# Tuning a minibinder against a pyridoxamine 5'-phosphate oxidase domain protein

Our starting design is a 75-residue minibinder aimed at a pyridoxamine 5'-phosphate oxidase N-terminal domain-containing protein from an unclassified Candidatus Cloacimonadota organism.

Target sequence (possibly a single domain): MILCKKAKRGTPMKETILALLRKIQPVTLATCERDQPRLRPMTLIVKDQRFYFATGSTDSKSTQLATNPRAEFCLNITTEANSGYLRGSGEMKRVTDQSIRKEIADWAEFIYQFWADSTDPDYCLYELELRQTRYIAPGEMKETISEW

Starting binder: QDYHEVVRKDGDRVEVMLFPAGNKKYYAWALVDRGDRQDLRFIPKDEFKDLKTPEEKAKKAREIALAEAEKKFGQ

Computed backbone of the complex, before any changes:
């Protein structure tokens, strides 16, 4: 039974990575304007092992994502003595399902400071379809790459 | 200029980021993390108008965020 554990295998590294993530945390998000990288701080929203970002419809990053959905976030991970990071890359998918938009806004309530109603057309929700992570644990030198 | 700090107070992890040029309405972002509960608060520019240093502004942001988190978590 060479592959009998395939359906049962969670990788210990993926479980470690998911355990690093809170409901919400600050990250730097990279997007593309044509071939130009663009960076800005964003709030990474995590619910049920899925990854979301909220932004305004006229924001430059929304325009960039409409043209090129590739994105990467970087989460700094710091202990008292050491630092590391988690980078997650993949493609952004616009979330149009209203029940999901409401669910995420209710979950990540800071959204309501920007849009009073989850039906607001200026409220854009993106899901990052994560494809790859690159992780350096605090105090480590080697980057571990995981496919998702 | 951006400013970022993490402070621990009474079991809470409070993370503050100041972004004076990045938003017309808000000057700061503050996350209060109590483990099983979190509150992220964007703080209006008016709260900082009489403050001079990033440290003073971060302290104000932290105080506001903790007060709001206590209201939310105490419900």
């Amino acid at each position: 039974m060479i592959l009998c554990k395939k359906a049962k295998r969670g990788t210990p590294m993926k479980e470690t990575i998911l355990a690093l993530l809170r409901k919400i945390q600050p990250v730097t998000l990279a997007t593309c304007e044509r071939d130009q990288p663009r960076l800005r701080p964003m709030t990474l929203i995590v619910k049920d092992q899925r990854f979301y970002f909220a932004t305004g419809s006229t924001d430059s990053k929304s325009t960039q994502l409409a043209t090129n959905p590739r994105a990467e976030f970087c989460l700094n991970i710091t202990t008292e003595a050491n630092s590391g990071y988690l980078r997650g890359s993949g493609e952004m998918k616009r979330v149009t399902d209203q029940s999901i938009r409401k669910e995420i806004a209710d979950w990540a309530e800071f959204i309501y400071q920007f849009w009073a109603d989850s039906t607001d057309p200026d409220y854009c929700l993106y899901e990052l379809e994560l494809r790859q992570t690159r992780y350096i644990a605090p105090g480590e030198m080697k980057e571990t790459i995981s496919e998702w | 200029q951006d400013y970022h700090e993490v402070v621990r107070k009474d079991g809470d992890r409070v993370e503050v980021m100041l972004f004076p040029a990045g938003n017309k309405k808000y000057y700061a972002w503050a996350l209060v993390d109590r483990g099983d509960r979190q509150d992220l608060r964007f703080i209006p520019k008016d709260e900082f108008k009489d403050l001079k240093t990033p440290e003073e502004k971060a302290k104000k942001a932290r105080e506001i965020a903790l007060a709001e988190a206590e209201k939310k978590f105490g419900q």

The binder meets the target mainly through its strands. Its Glu15, Met17, Trp29 and Leu31 cover target Ile24, Gln25, Pro26 and Pro41, while its Tyr26, Leu40 and Phe42 lie against a target helix carrying Phe110, Gln113 and Phe114. Binder Gln38 hydrogen bonds to the target backbone, and binder Asp33 and Lys72 form salt bridges with target Arg22 and Glu109.

Every structure and outcome here is a model prediction, untested by experiment. All swaps are in the binder, and each candidate is built on the current lead, initially the starting design.

## Candidate 1: Tyr26Arg/Arg41Tyr

Tyr26 rests on target Phe114 and hydrogen bonds to the Gln113 backbone, while Arg41 only grazes Gln113. If we introduce these swaps, what we see is much looser predicted binding. No reliable pose emerges, so new contacts are unknown. Arginine may be a poor substitute for a ring against Phe114, though either swap could be responsible.

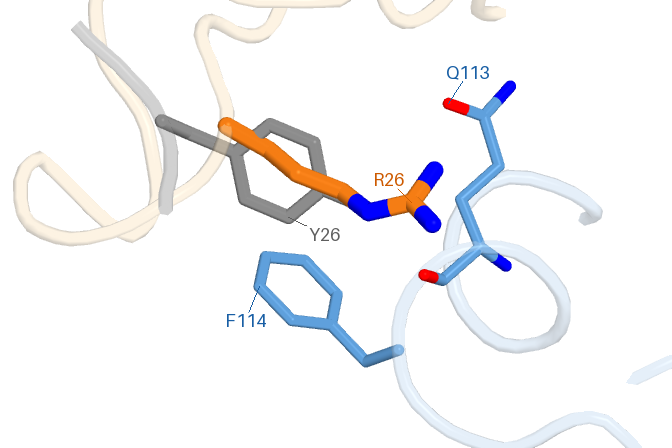
Tyr26Arg beside target Gln113 and Phe114, with the old side chain in gray, the new one in orange and target residues in blue. Throughout, dashed lines are the polar contacts of just the one model drawn; the discussion ignores those that don't recur across predictions.

## Candidate 2: Glu15Ile/Arg41Leu

Glu15 leans on target Pro26, and Arg41 sits at the fringe of Gln113. The binder bearing this pair is predicted to engage the target far less tightly than the current lead does. Its placement is uncertain, and the modest original contacts do little to explain the drop.

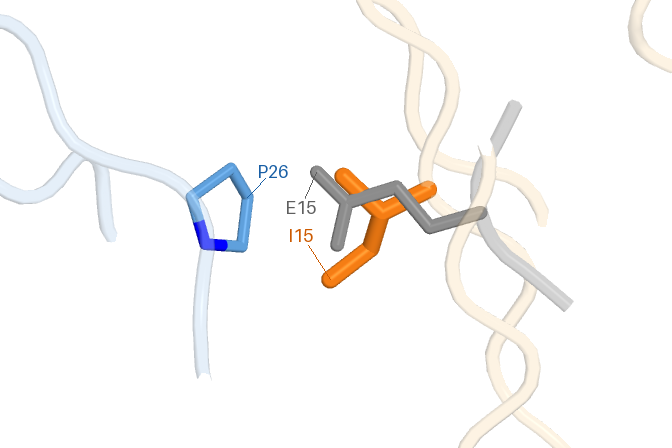
Glu15Ile next to target Pro26.

## Candidate 3: Gln38Tyr/Leu40Phe

Gln38 hydrogen bonds to the backbone of target Lys23 and Ile24, and Leu40 nestles among Ile24, Thr43 and Phe110. Predicted binding verdict: greatly worsened. The model cannot dock this candidate convincingly. Two aromatic rings may crowd the site, and tyrosine cannot reproduce the geometry of glutamine's amide.

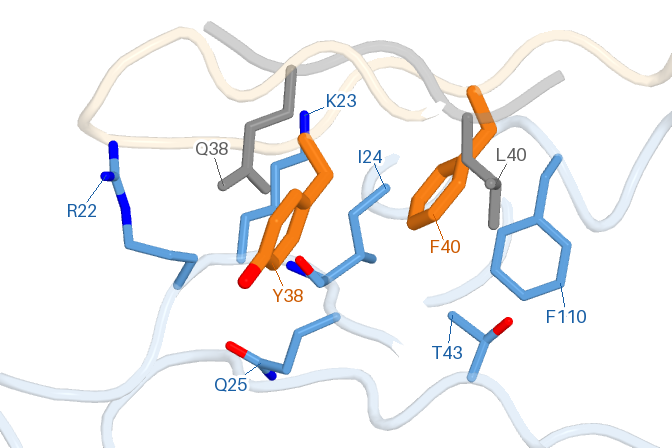
Gln38Tyr/Leu40Phe laid onto the earlier pose, with target Arg22 through Gln25, Thr43 and Phe110.

## Candidate 4: Glu15Lys/Arg41His/Phe42Met

Glu15 touches target Pro26 and Arg41 brushes Gln113. Phe42 presses on Phe110 and Phe114, with its backbone hydrogen bonded to Gln113. With these swaps, we get far looser predicted binding and no dependable pose. Flexible methionine plausibly fits the aromatic patch less well than a ring, but the other swaps may contribute.

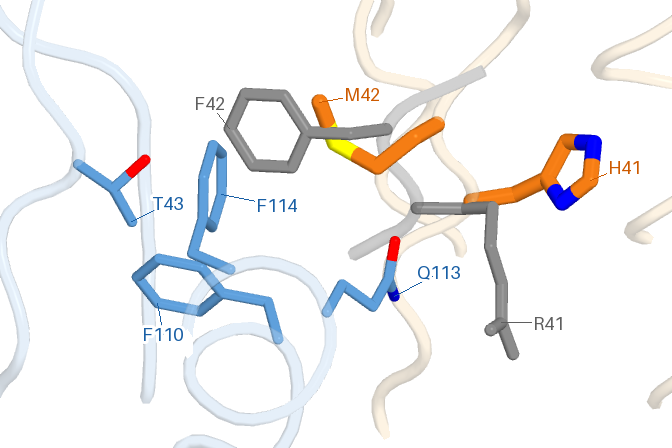
Phe42Met and Arg41His near target Thr43, Phe110, Gln113 and Phe114.

## Candidate 5: Trp29Arg/Arg37Lys

Trp29 lies over target Gln25 and Pro26, while Arg37 has no lasting contact. The binder bearing these swaps is predicted to engage the target more tightly than the current lead does.

Arg29 keeps the Pro26 contact, and Lys37 just reaches target Arg22. Binder Leu31 shifts from Ile24 to Pro26, Leu40 leaves Thr43, and binder Asp39 no longer sits near the like-charged target Glu109. Arginine's hydrocarbon stem and polar tip may suit this partly polar surface, although neither swap is tested alone. Both carry forward into the new lead.

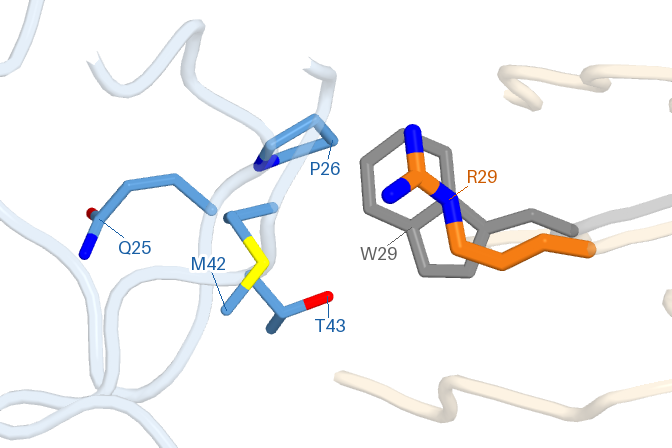
Trp29Arg with target Gln25, Pro26, Met42 and Thr43.

## Candidate 6: Glu15Ala/Gly35Lys/Gln38Arg/Phe42Trp

Glu15 contacts target Pro26, and the Gly35 backbone hydrogen bonds to Arg22. Gln38 lies against Arg22 and Ile24, bonding to the latter's backbone, and Phe42 holds its place at Phe110, Gln113 and Phe114. Modelled binding verdict: much worse, without a trustworthy pose. Added positive charge near target Arg22 and a bulkier ring at 42 are both plausible causes.

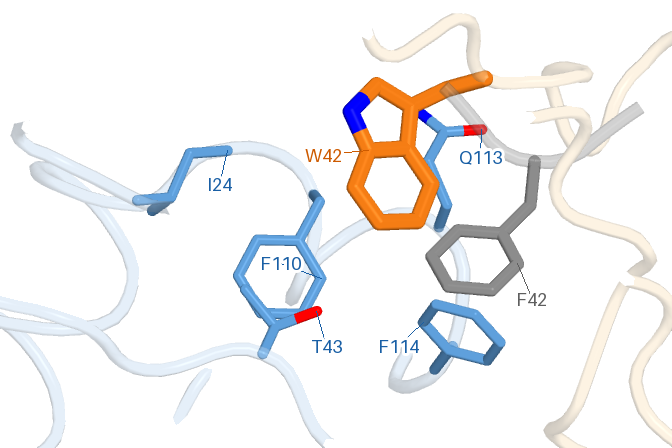
Phe42Trp among target Ile24, Thr43, Phe110, Gln113 and Phe114.

## Candidate 7: Asn23Ser/Tyr27Pro/Asp33Glu

Asn23 skims target Phe114, Tyr27 has no regular partner, and Asp33 pairs with Arg22. If we introduce this trio, the prediction is tighter binding.

Glu33 preserves the salt bridge, while Ser23 and Pro27 make no persistent contact. Binder Leu31 regains Ile24, Phe19 picks up Pro41, and Met17 moves from Pro41 to Pro26. Binder Tyr26 loses its packing on Gln113, as does Arg29 on Pro26. The longer acid may allow better seating, or proline may stiffen its loop. All three swaps join the current lead.

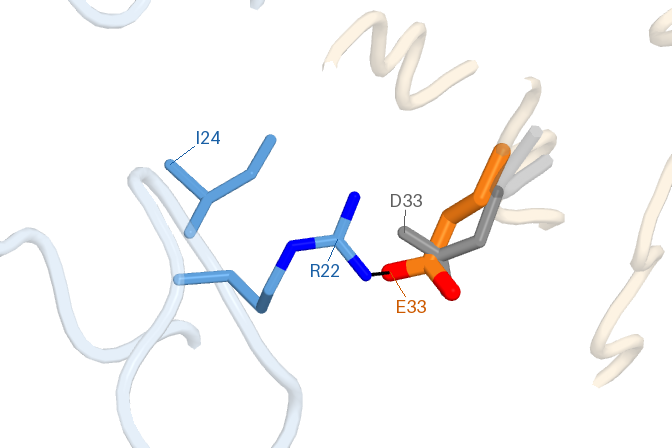
Asp33Glu alongside target Arg22 and Ile24.

## Candidate 8: Glu33Lys/Asp36Asn/Gln38Met/Leu40Asn

Glu33 pairs with target Arg22, which Asp36 lightly touches. Gln38 grips Ile24, and Leu40 contacts Ile24, Thr43 and Phe110, with a backbone hydrogen bond to Gln113. The binder bearing these swaps is expected to engage the target far less tightly than the current lead does.

No convincing complex is found. The set reverses a complementary charge, removes the amide at 38 and puts a polar group in a greasy spot, any of which could hurt.

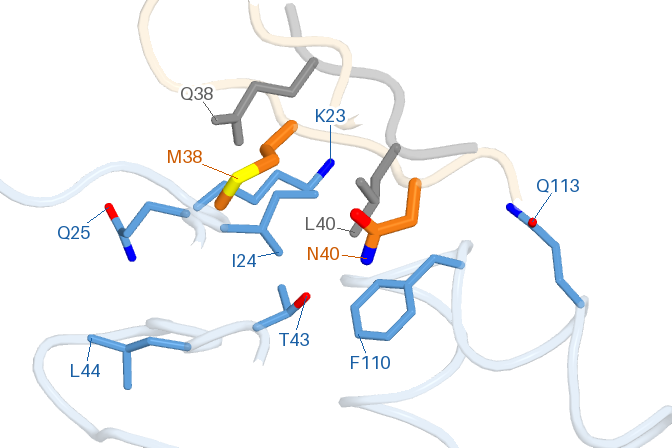
Leu40Asn and Gln38Met laid onto the earlier pose, with target Lys23 through Gln25, Thr43, Leu44, Phe110 and Gln113.

## Candidate 9: Arg8Glu/Met17Ser/Asp46Glu

Of these residues, only Met17 consistently touches the target, at Pro26. Predicted binding verdict: about steady.

None of the replacements makes a lasting contact. Binder Arg29 returns to Pro26, Tyr26 packs against Gln113 and Gln1 reaches Pro41, while Leu40 loses Thr43 and its backbone bond to Gln113. Met17 looks dispensable, perhaps because Arg29 covers for it. The current lead stays.

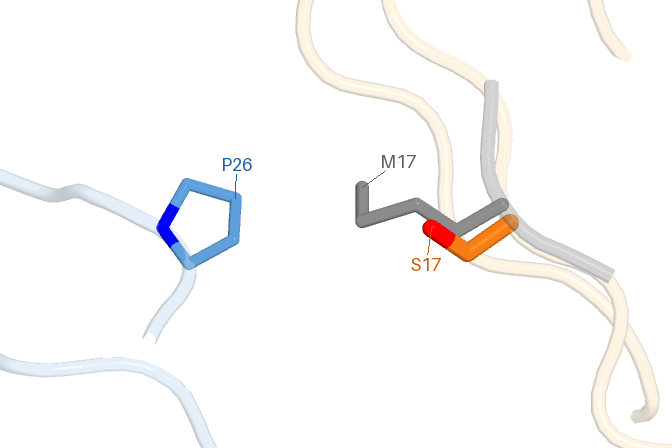
Met17Ser near target Pro26.

## Candidate 10: Tyr26Asn/Gln38Ile

Tyr26 sits on target Phe114, and Gln38 both packs against Ile24 and bonds to its backbone. Put these swaps in and modelled binding becomes much looser.

Asn26 hardly reaches Phe114. Ile38 still contacts Ile24, but its side chain cannot hydrogen bond. The lost ring and the lost amide are both likely costs, and their shares cannot be separated.

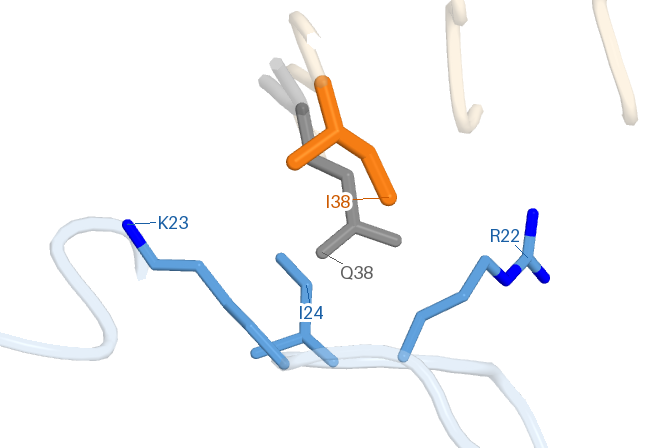
Gln38Ile facing target Arg22, Lys23 and Ile24.

## Candidate 11: Asp10Asn/Arg13Lys/Arg29Phe/Glu33Asp

Asp10 and Arg13 have no steady partners, Arg29 hovers by target Pro41, Met42 and Thr43, and Glu33 pairs with Arg22. This binder is predicted to engage the target much less tightly than the current lead does.

Phe29 lands on Pro26, Asp33 keeps the salt bridge, and Asn10 stays clear. Target Arg22 gains contacts with binder Glu15 and Leu31, but now has positive Lys13 nearby and loses its bond to Gly35. Binder Gln38 also lets go of Ile24. The interface seems to have slipped, which the new contacts apparently cannot offset.

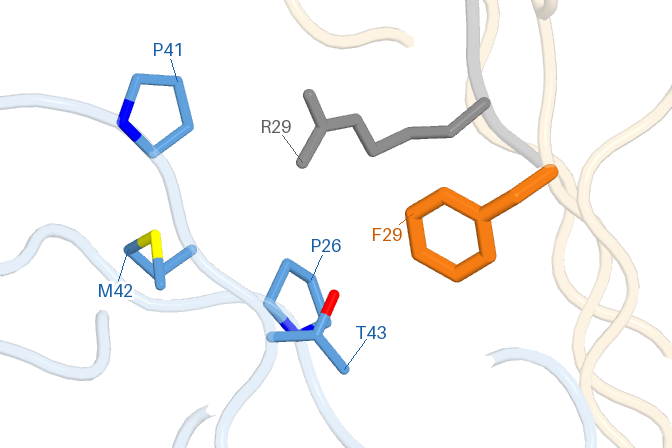
Arg29Phe with target Pro26, Pro41, Met42 and Thr43.

## Candidate 12: Glu15Asp/Leu31Val/Leu40Phe/Lys72Tyr

Glu15 grazes target Pro26, Leu31 rests on Ile24, Leu40 sits among Ile24, Thr43 and Phe110, and Lys72 pairs with Glu109. Computed binding verdict: sharply worsened.

Phe40 keeps those neighbors but lacks the backbone bond to Gln113. Asp15, Val31 and Tyr72 all fall out of contact, and binder Met17 and Gly35 lose Pro26 and Arg22, respectively. Shortened side chains and a missing salt bridge probably cost more than a larger ring can return.

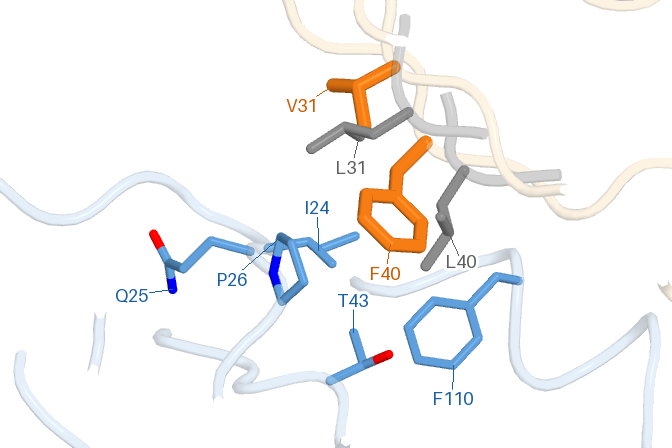
Leu40Phe and Leu31Val with target Ile24, Gln25, Pro26, Thr43 and Phe110.

## Candidate 13: Glu15Asp/Tyr26Gln/Arg29Gln/Glu33Phe

Glu15 and Arg29 touch the target only lightly, while Tyr26 covers Phe114 and Glu33 pairs with Arg22. If we introduce these swaps, we see far looser predicted binding. The pose is unresolved, but giving up both an aromatic contact and a salt bridge is a reasonable explanation.

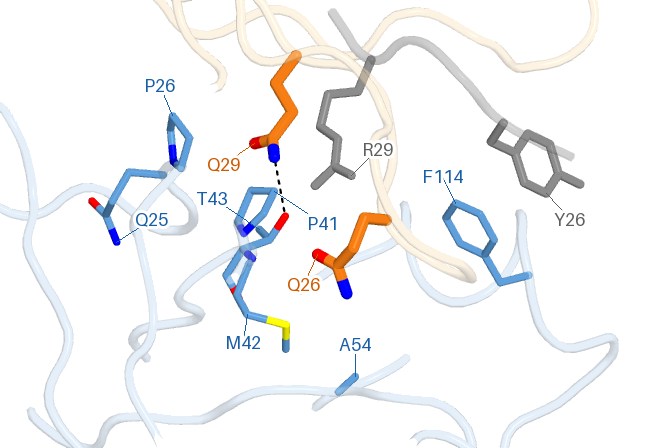
Arg29Gln and Tyr26Gln with target Gln25, Pro26, Pro41 through Thr43, Ala54 and Phe114.

## Candidate 14: Gln38Phe/Arg41Val

Gln38 holds target Ile24 through packing and a hydrogen bond, and Arg41 now lies against Gln113. The binder bearing this pair is modelled as engaging the target far less tightly than the current lead does, with no credible placement. Phenylalanine has no side-chain hydrogen bond to offer, though every candidate replacing Arg41 has also fared badly.

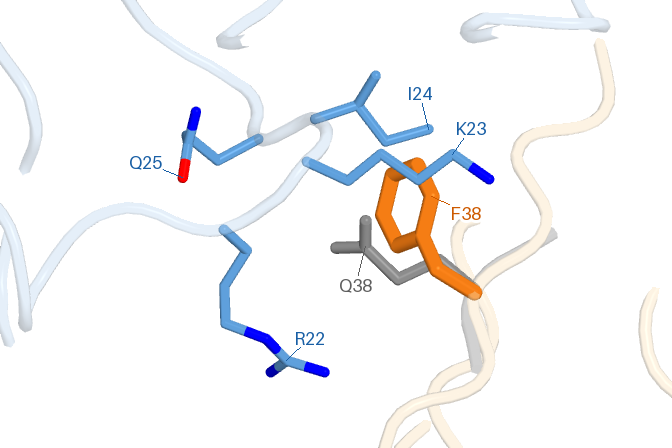
Gln38Phe laid onto the earlier pose, beside target Arg22 through Gln25.

## Candidate 15: Met17Ser/Asp36Glu/Glu47Lys/Gly74Asn

Met17 contacts target Pro26, Asp36 brushes Arg22, and Glu47 and Gly74 have no regular partners. Predicted binding verdict: improved.

Glu36 makes a backbone hydrogen bond to Arg22, while Ser17, Lys47 and Asn74 make no steady contact. Binder Arg29 packs on Pro26 and bonds to the Met42 backbone, and Tyr26 regains Gln113. Leu40 gives up Thr43 and its bond to Gln113. The new hydrogen bonds may explain the gain, but no single swap earns the credit, and Met17Ser also appeared in the neutral candidate 9. All four carry forward.

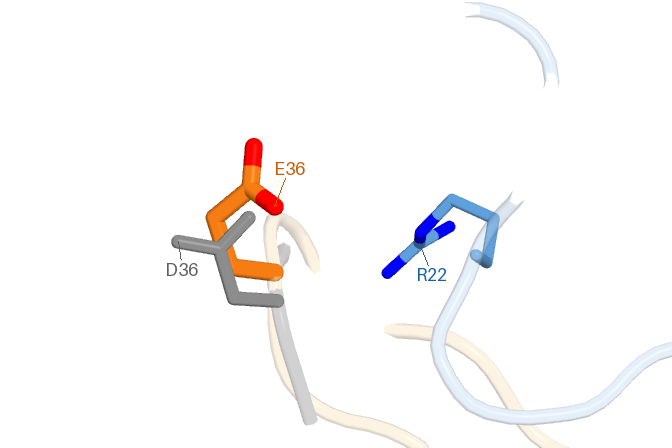
Asp36Glu next to target Arg22.

## Candidate 16: Arg8Glu/Asp12Lys/Glu70Lys

None of these residues has a lasting target contact. If we reverse all three charges, what we see is looser predicted binding.

The replacements also stay off the target. Binder Tyr26 loses its packing and hydrogen bond with Gln113, Phe19 moves from Pro41 to Pro26, and Leu40 regains Thr43. The effect seems indirect, and the contacts do not reveal how it arises.

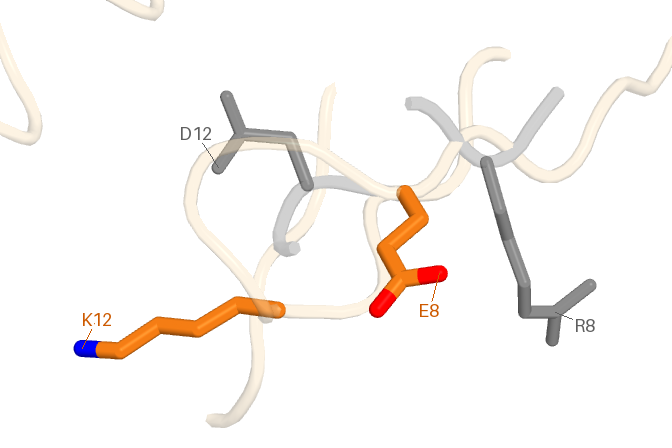
Arg8Glu and Asp12Lys, with the old binder laid onto the new pose and no target residue close enough to draw.

## What this target wants

The best design is candidate 15, which accumulates the swaps of candidates 5, 7 and 15. It has a confidently modelled interface and far better predicted binding than the start.

Final binder: QDYHEVVRKDGDRVEVSLFPAGSKKYPARALVERGEKQDLRFIPKDKFKDLKTPEEKAKKAREIALAEAEKKFNQ

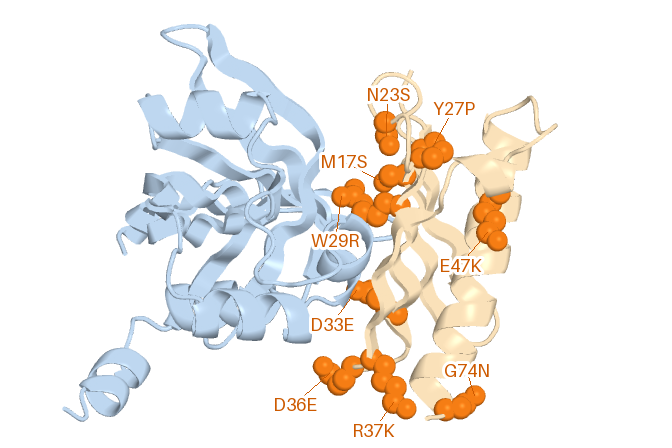
The final complex, with the target in pale blue, the binder in pale orange and side chains that differ from the start as orange spheres.

Because swaps came in groups, preferences at individual positions are inferences. The predictions favor binder Tyr26 and Phe42 against the target's Phe110/Phe114 patch, each also hydrogen bonding to Gln113. They favor leucines at binder positions 31 and 40 around target Ile24, and Gln38 with its amide bonded to that residue's backbone. Binder Arg29 combines packing on target Pro26 with hydrogen bonds to Met42 and Thr43, flanked by Glu15 on Pro26 and Phe19 on Pro41.

Complementary charge is favored too: binder Glu33 facing target Arg22, supported by backbone bonds from Gly35 and Glu36, and binder Lys72 facing target Glu109.

The predictions argue against adding positive charge near target Arg22, losing the ring at binder position 26, putting a bulky or polar residue at 40, or replacing Glu15, Gln38, Arg41 or Phe42. Binder position 17 tolerates a small side chain, but charge reversals deserve caution even away from the interface.